A two-helix minibinder against a RelE/ParE family toxin

The starting design was a 67-residue minibinder that laid two helices across a largely helical face of its target, a type II toxin-antitoxin system RelE/ParE family toxin from Sphingomonas. All structures and binding outcomes described here were computed, and none has experimental support.

Target sequence: MAIVSWSIAASVELQAIIDFIDLSDSPAADRLGRRLAAAARSLDTFPNRGCEIAPGIRQLSVVYPYLIRYRVAGDRFEILSVRHGARDEDG

Starting binder sequence: SLKERILEALHILFNAAIEFRVVVLGKGDEEEEEDAGSEAARAFREAREINREMFRAASAIYRRLQQ

The predicted pose of the binder on its target:
């Protein structure tokens, strides 16, 4: 059974993204949150959808401009972060 | 430790809330697009609000544990 789980850090980042957009457009915030979560969920069926950016670490960019990084360990996939691409500064 | 048990519980809670969003609230997209005034659409909106509240409560607990 494939397991996709969210790290606490990624979960908090997802909420922060939703909350920020919710200030001006609640329906858009809801739609974005669902699409990000669904994209991550799809890894249970399509585990290699993302691009490998380091050994065992892949990055999904299917919900522009957001980037989802995840770790692959066997049949386990852990969502490590969700970030806006333009805000993915060195840091 | 108590902190580790709380973090484990938060991990479960966050993942359940995210799963609920995908599996359950995703179905609401079609209902809300077709008939935003229906009882089904209203029920989905209420569930979405509760889901957000749970998410925010879990985040607040996490932030306090970090401090």

On the binder's first helix, L7, H11 and F14 gathered around target I8, while H11 and N15 hydrogen-bonded to the backbone of target W6 in a strand. Binder I18 rested against target W6 and L14, and binder E19 and D29 formed salt bridges with target R41 and R34, respectively. The second helix presented R48, R52 and R56 to the target's acidic D19, D22 and D30, with F55 against target Q15 and Y62 against target I8 and V12. Each mutant was compared with the template, the best design up to that point.

The first mutation, R21M, improved predicted affinity for the target. The first-helix arginine had lain against target G33 and R34, whereas methionine kept G33 and reached target I18. Elsewhere, binder F55 met target L14, R56 settled against target D19, and S59 hydrogen-bonded to target Q15. A flexible, nonpolar side chain probably suited this spot better than a positive charge beside another arginine. The mutant became the template.

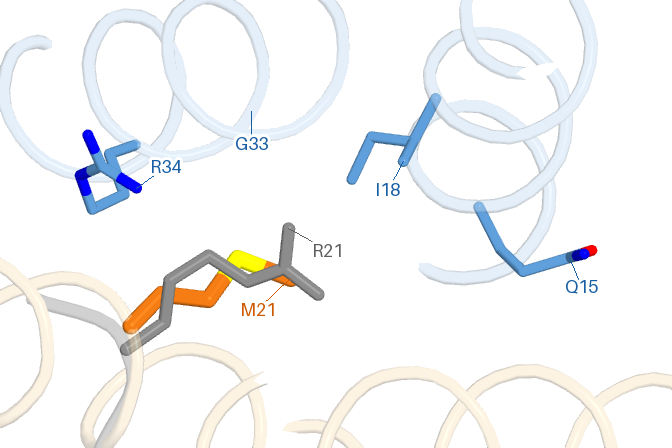
R21M with target Q15, I18, G33 and R34, showing the old side chain in gray, the new one in orange and target residues in blue. These views use one predicted model apiece and draw its polar contacts as dashes; the text goes by what most predictions agree on, which may be fewer bonds.

The R64Q mutant looked like a wash in the prediction. Neither arginine nor glutamine at this second-helix position made lasting contact with the target, so the charge appeared to contribute little to recognition. The template was kept.

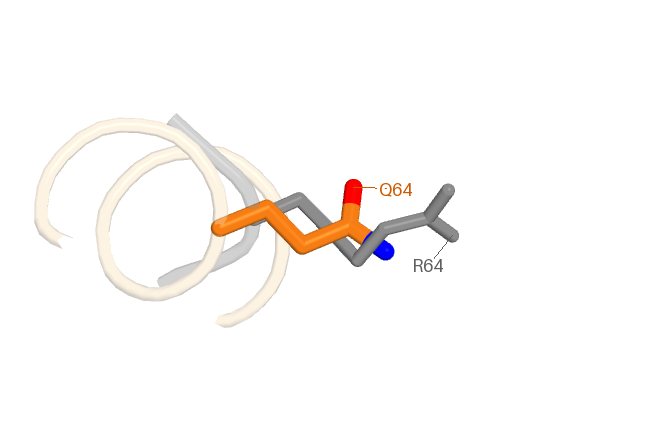
R64Q, with no target residue near enough to be drawn.

R5E+H11S+E19R+M21L was evaluated for its effect on binding, and the computed verdict was unfavorable. Binder R19 put a positive charge beside target R41, where glutamate had formed a salt bridge. Binder S11 lacked the hydrogen bond to target W6, and L21 kept target G33 but lost target I18; position 5 stayed outside the interface. Charge repulsion was a plausible cause, although it was not tested alone. The set was discarded.

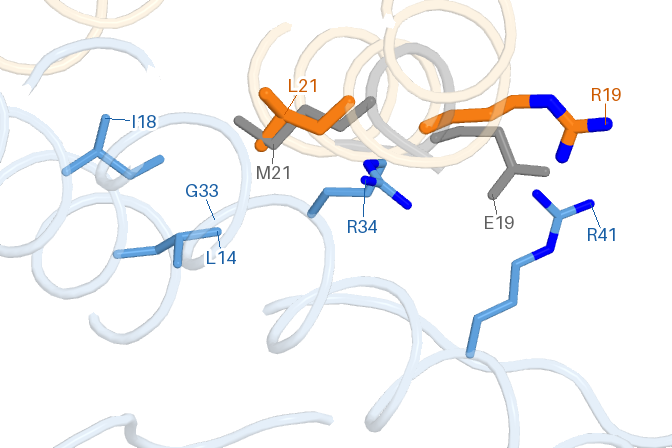
M21L and E19R with target L14, I18, G33, R34 and R41.

Had F14V+L25F+R48G+Y62Q been adopted, the target would have been held far more weakly, according to the prediction. Binder F14 had covered target I8, S11 and V12, but valine only grazed S11. Glycine removed the salt bridge to target D30, and Q62 exchanged contact with target V12 for a hydrogen bond to target S11. Binder F25 leaned on target R34, while binder D29 lost its salt bridge to that residue and L7 left target I8. Thinner nonpolar cover and broken charge pairs probably both contributed.

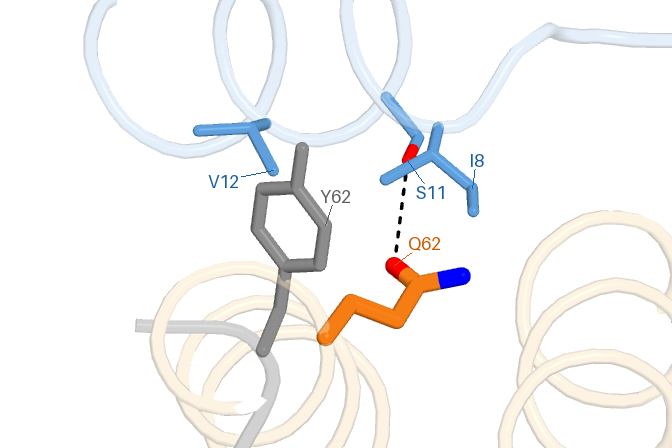
Y62Q with target I8, S11 and V12.

Put simply, A9L was predicted to leave the binder sticking just as before. This first-helix position engaged no target residue as either alanine or leucine, so the added nonpolar surface apparently found no partner. It was not carried forward.

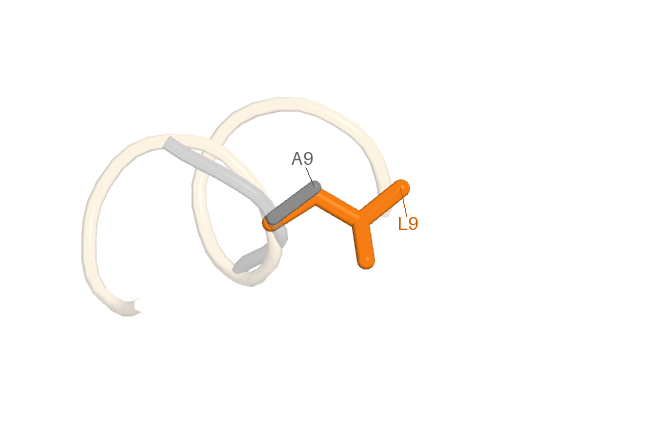
A9L, with no target residue within drawing range.

In the Y62M variant, the binder's modelled hold on the target was weaker. Near the end of the second helix, tyrosine had spanned target I8 and V12, whereas methionine reached only I8. A broad ring seemed better able to cover these two side chains, which lie a helical turn apart. The template retained Y62.

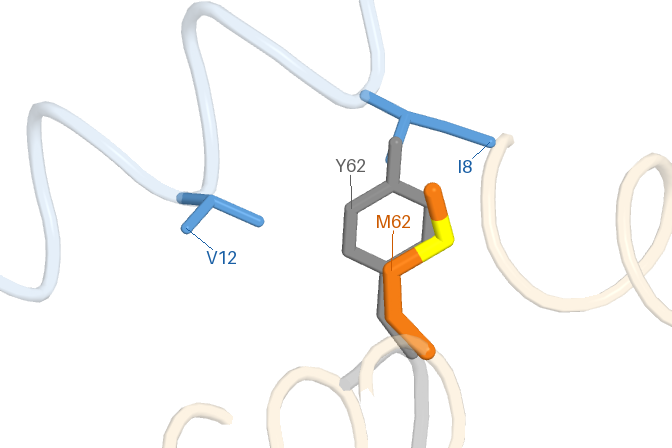
Y62M with target I8 and V12.

V22W weakened predicted affinity for the target. The first-helix valine had sat against target A37 and A38, and tryptophan kept both while adding target R41. The contacts alone did not explain the loss, though the bulky indole may have fitted poorly where the helix passed close to two alanines. Valine stayed.

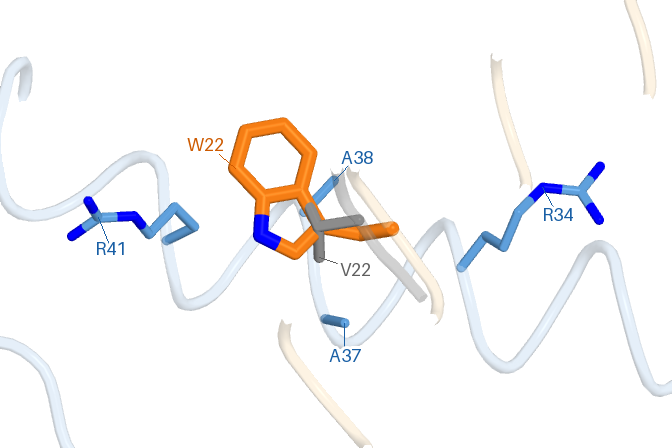
V22W with target R34, A37, A38 and R41.

The N15V+I18Q+R52M+F55N mutant looked like a large step backward in predicted binding. It could not be placed reliably on the target, so its new contacts were unknown. In the template, N15 had bonded to the backbone of target W6, binder I18 and F55 had both touched target S11 and L14, and R52 had paired with target D22 and D30. Swapping polar and nonpolar character at all these sites probably removed too much at once, and the mutant was dropped.

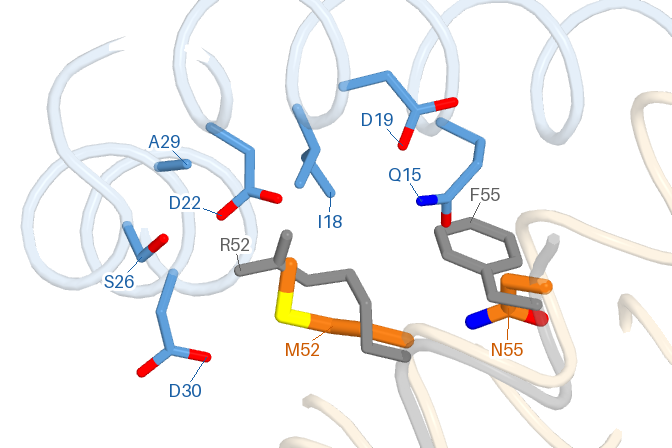
R52M and F55N with target Q15, I18, D19, D22, S26 and D30.

N15H was assessed on its own, and the predicted effect on binding was unfavorable. Asparagine had nestled against target S5 and W6 and hydrogen-bonded to the W6 backbone; histidine merely brushed target V4. Binder R56 also lost its salt bridge to target D22. The small amide apparently met the strand with a geometry that the ring could not reproduce, and N15 was kept.

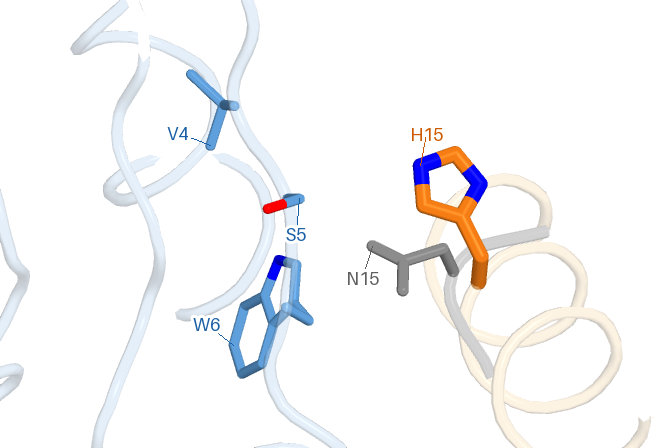
N15H with target V4, S5 and W6.

With I18F+R48H+F55Y+Y62F in place, the target was expected to be held far more weakly. No trustworthy bound arrangement emerged. Binder I18 had fitted among target W6, S11, L14 and A37, with F55 on an overlapping patch, so larger residues may have crowded the interface. Histidine would also be a poor substitute in the salt bridge to target D30, while F62 lacked only the tyrosine hydroxyl. The effects could not be separated, and the template stood.

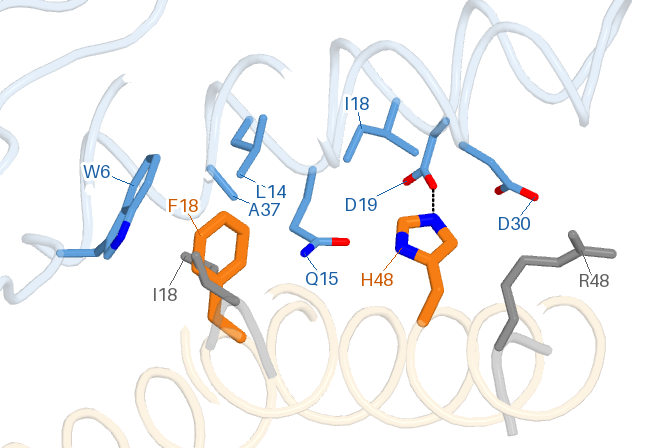
I18F and R48H with target W6, L14, Q15, I18, D19, D30 and A37.

In short, H11S+A17L+R63H+R64Q left the modelled binder sticking about as tightly as before. Serine gave up the hydrogen bond to target W6 but stayed against target I8. Binder position 63 shifted a glancing contact from target Q15 to V12, positions 17 and 64 remained out of contact, and M21 picked up target R34. The H11 hydrogen bond thus seemed dispensable in this setting. None of these mutations was retained.

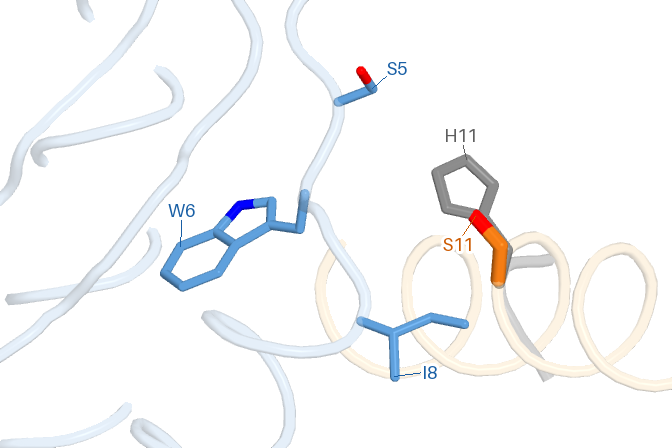
H11S with target S5, W6 and I8.

In the I12P+E46L+E49T+F55M variant, the computed hold on the target was essentially unchanged. Binder positions 12, 46 and 49 had no stable target contacts, and even proline, which usually disturbs a helix, brought no evident net penalty. Binder F55 had touched target S11, L14, Q15 and I18, whereas methionine kept only Q15. Binder L7 also left target I8, but M21 gained target R34 and S59 gained target V12, perhaps in compensation. The template remained the same.

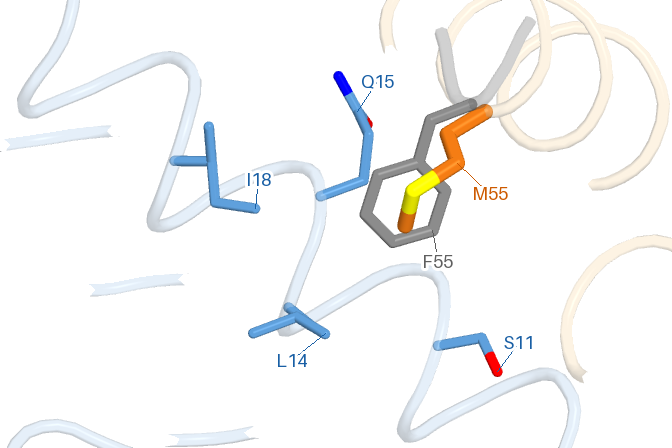
F55M with target S11, L14, Q15 and I18.

H11S+E33D+F55M+Q66M left predicted affinity about where it was. Binder S11 again lacked the bond to target W6, M55 again rested on target Q15 alone, and M21 again reached target R34. Binder positions 33 and 66 stayed clear of the target. The result reinforced the impression that neither H11 nor F55 was essential, but the mutant was not adopted.

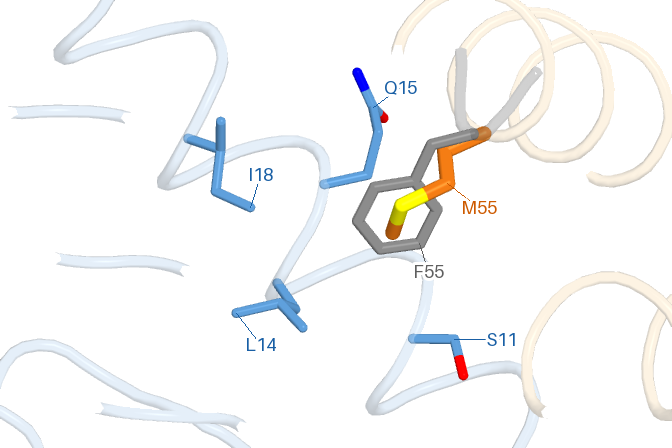
F55M in this mutant, beside target S11, L14, Q15 and I18.

The L7M+H11Q+E19W+M21W mutant looked like a step backward in the calculation. Binder M7 and Q11 preserved their predecessors' contacts, and W21 spread over target L14, I18, D30, G33 and R34, hydrogen-bonding to D30. However, W19 forfeited the salt bridge to target R41, binder I18 lost target S11 and L14, and binder D29 came near the like charge of target D30. The wider reach of one residue may have been outweighed by losses around it. The set was rejected.

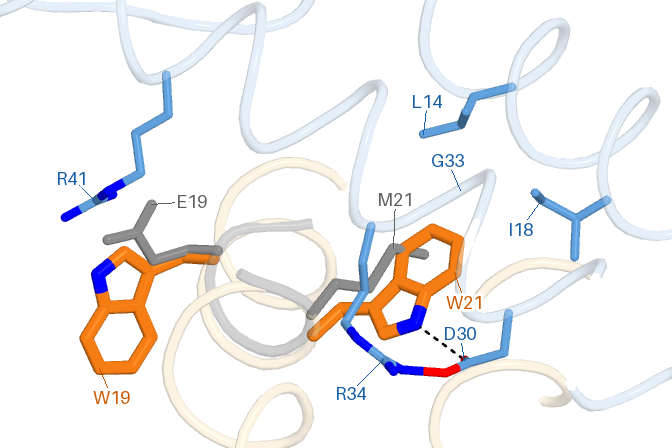
M21W and E19W with target L14, I18, D30, G33, R34 and R41.

A16G+A17L+R52K+F55M was evaluated for its effect on binding, and the prediction was favorable. Binder K52 preserved the salt bridges to target D22 and D30 and added a hydrogen bond to target S26. Binder M55 touched only target Q15, S59 gained target V12, and E49 drew near the like-charged target D30; G16 and L17 made no lasting target contact. Since A17L and F55M had appeared in neutral mutants, lysine was an attractive explanation, but A16G or the combination could also have been responsible. This mutant became the template.

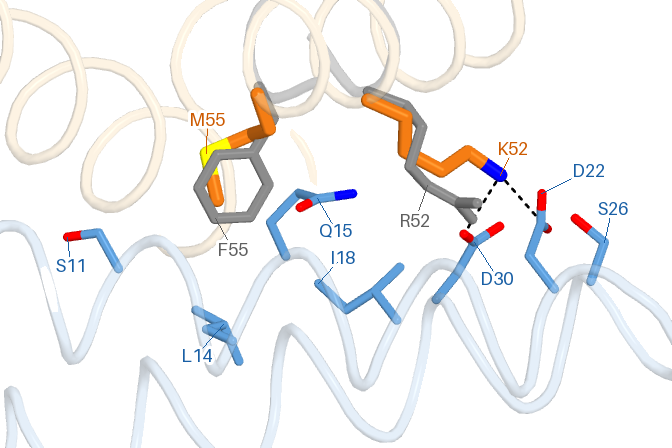
R52K and F55M with target S11, L14, Q15, I18, D22, S26 and D30.

Had L7D+E19T+M55V+S59M been taken up, the predicted grip on the target would have been much weaker. Binder D7 only skimmed the nonpolar target I8, and T19 lost the salt bridge to target R41. Binder V55 still met target Q15, but M59 lost serine's hydrogen bond to that residue and scarcely reached target V12. Binder F14 and M21 also parted from target V12 and I18, respectively. The damage was probably shared between both helices, and the template was kept.

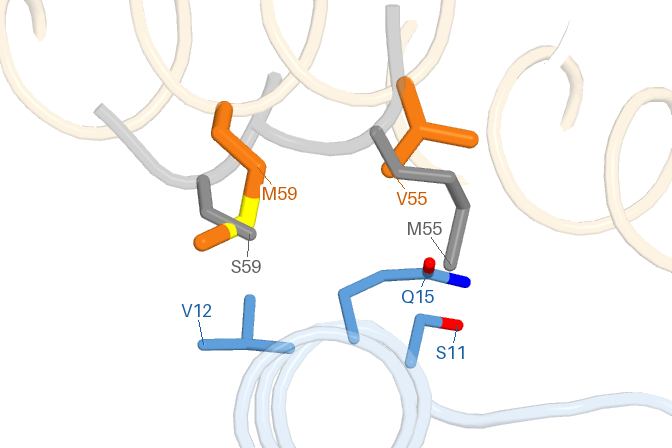
S59M and M55V with target S11, V12 and Q15.

Put simply, H11I+V23Y+R56N+S59Y was predicted to make the binder stick far less tightly. Binder I11 lost touch with target W6 and I8, and Y23 only grazed target R41. Binder N56 traded the salt bridges to target D19 and D22 for a hydrogen bond to target Q15, while Y59 left Q15 and lay on target I8 and V12. Binder L7 and F14 lost their respective contacts with those two residues, suggesting that the new ring disturbed the existing fit, although the missing charge may have mattered as much. The mutant was set aside.

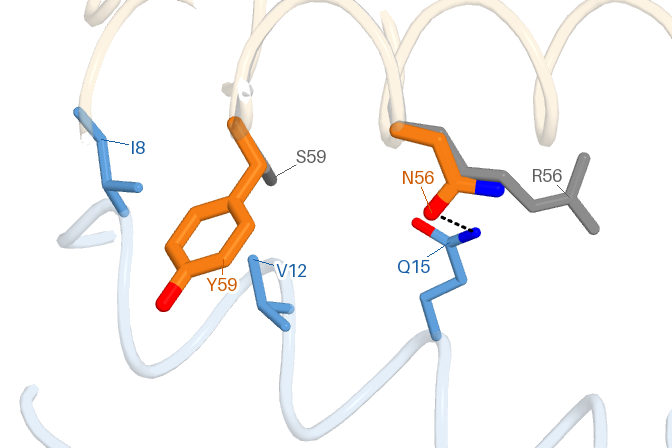
S59Y and R56N with target I8, V12 and Q15, with the old binder superimposed on the new pose.

The best design overall was therefore A16G+A17L+R21M+R52K+F55M. Its predicted binding was far better than that of the starting design, and its interface was modelled with confidence.

Final binder sequence: SLKERILEALHILFNGLIEFMVVVLGKGDEEEEEDAGSEAARAFREAREINKEMMRAASAIYRRLQQ

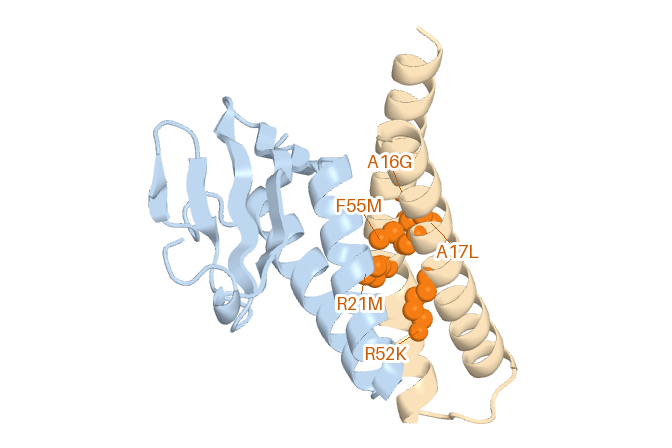
The final complex, with the target in pale blue, the binder in pale orange and side chains that differ from the start as orange spheres.

Against this target, the predictions favored a nonpolar center of well-fitted side chains. Binder L7, F14 and Y62 covered the patch around target I8 and V12, binder I18 met target W6 and L14, M21 reached target I18 and G33, and V22 faced target A37 and A38. Single mutations supported an aromatic ring at binder position 62, a small side chain at 22, methionine over arginine at 21, and asparagine at 15 to bond with the backbone of target W6.

Around that center, the predictions favored complementary charges, although this evidence came mainly from combined mutations. Binder E19 and D29 answered target R41 and R34, and binder R48, K52 and R56 answered target D19, D22 and D30, while the small, polar S59 bonded to target Q15. Serine at binder position 11 and methionine at 55 were tolerated, and single changes away from the interface made little difference. The changes to avoid, on these predictions, were a positive charge facing target R41, the loss of salt bridges, thinner cover over target I8 and V12, and bulky replacements where a smaller residue already fitted.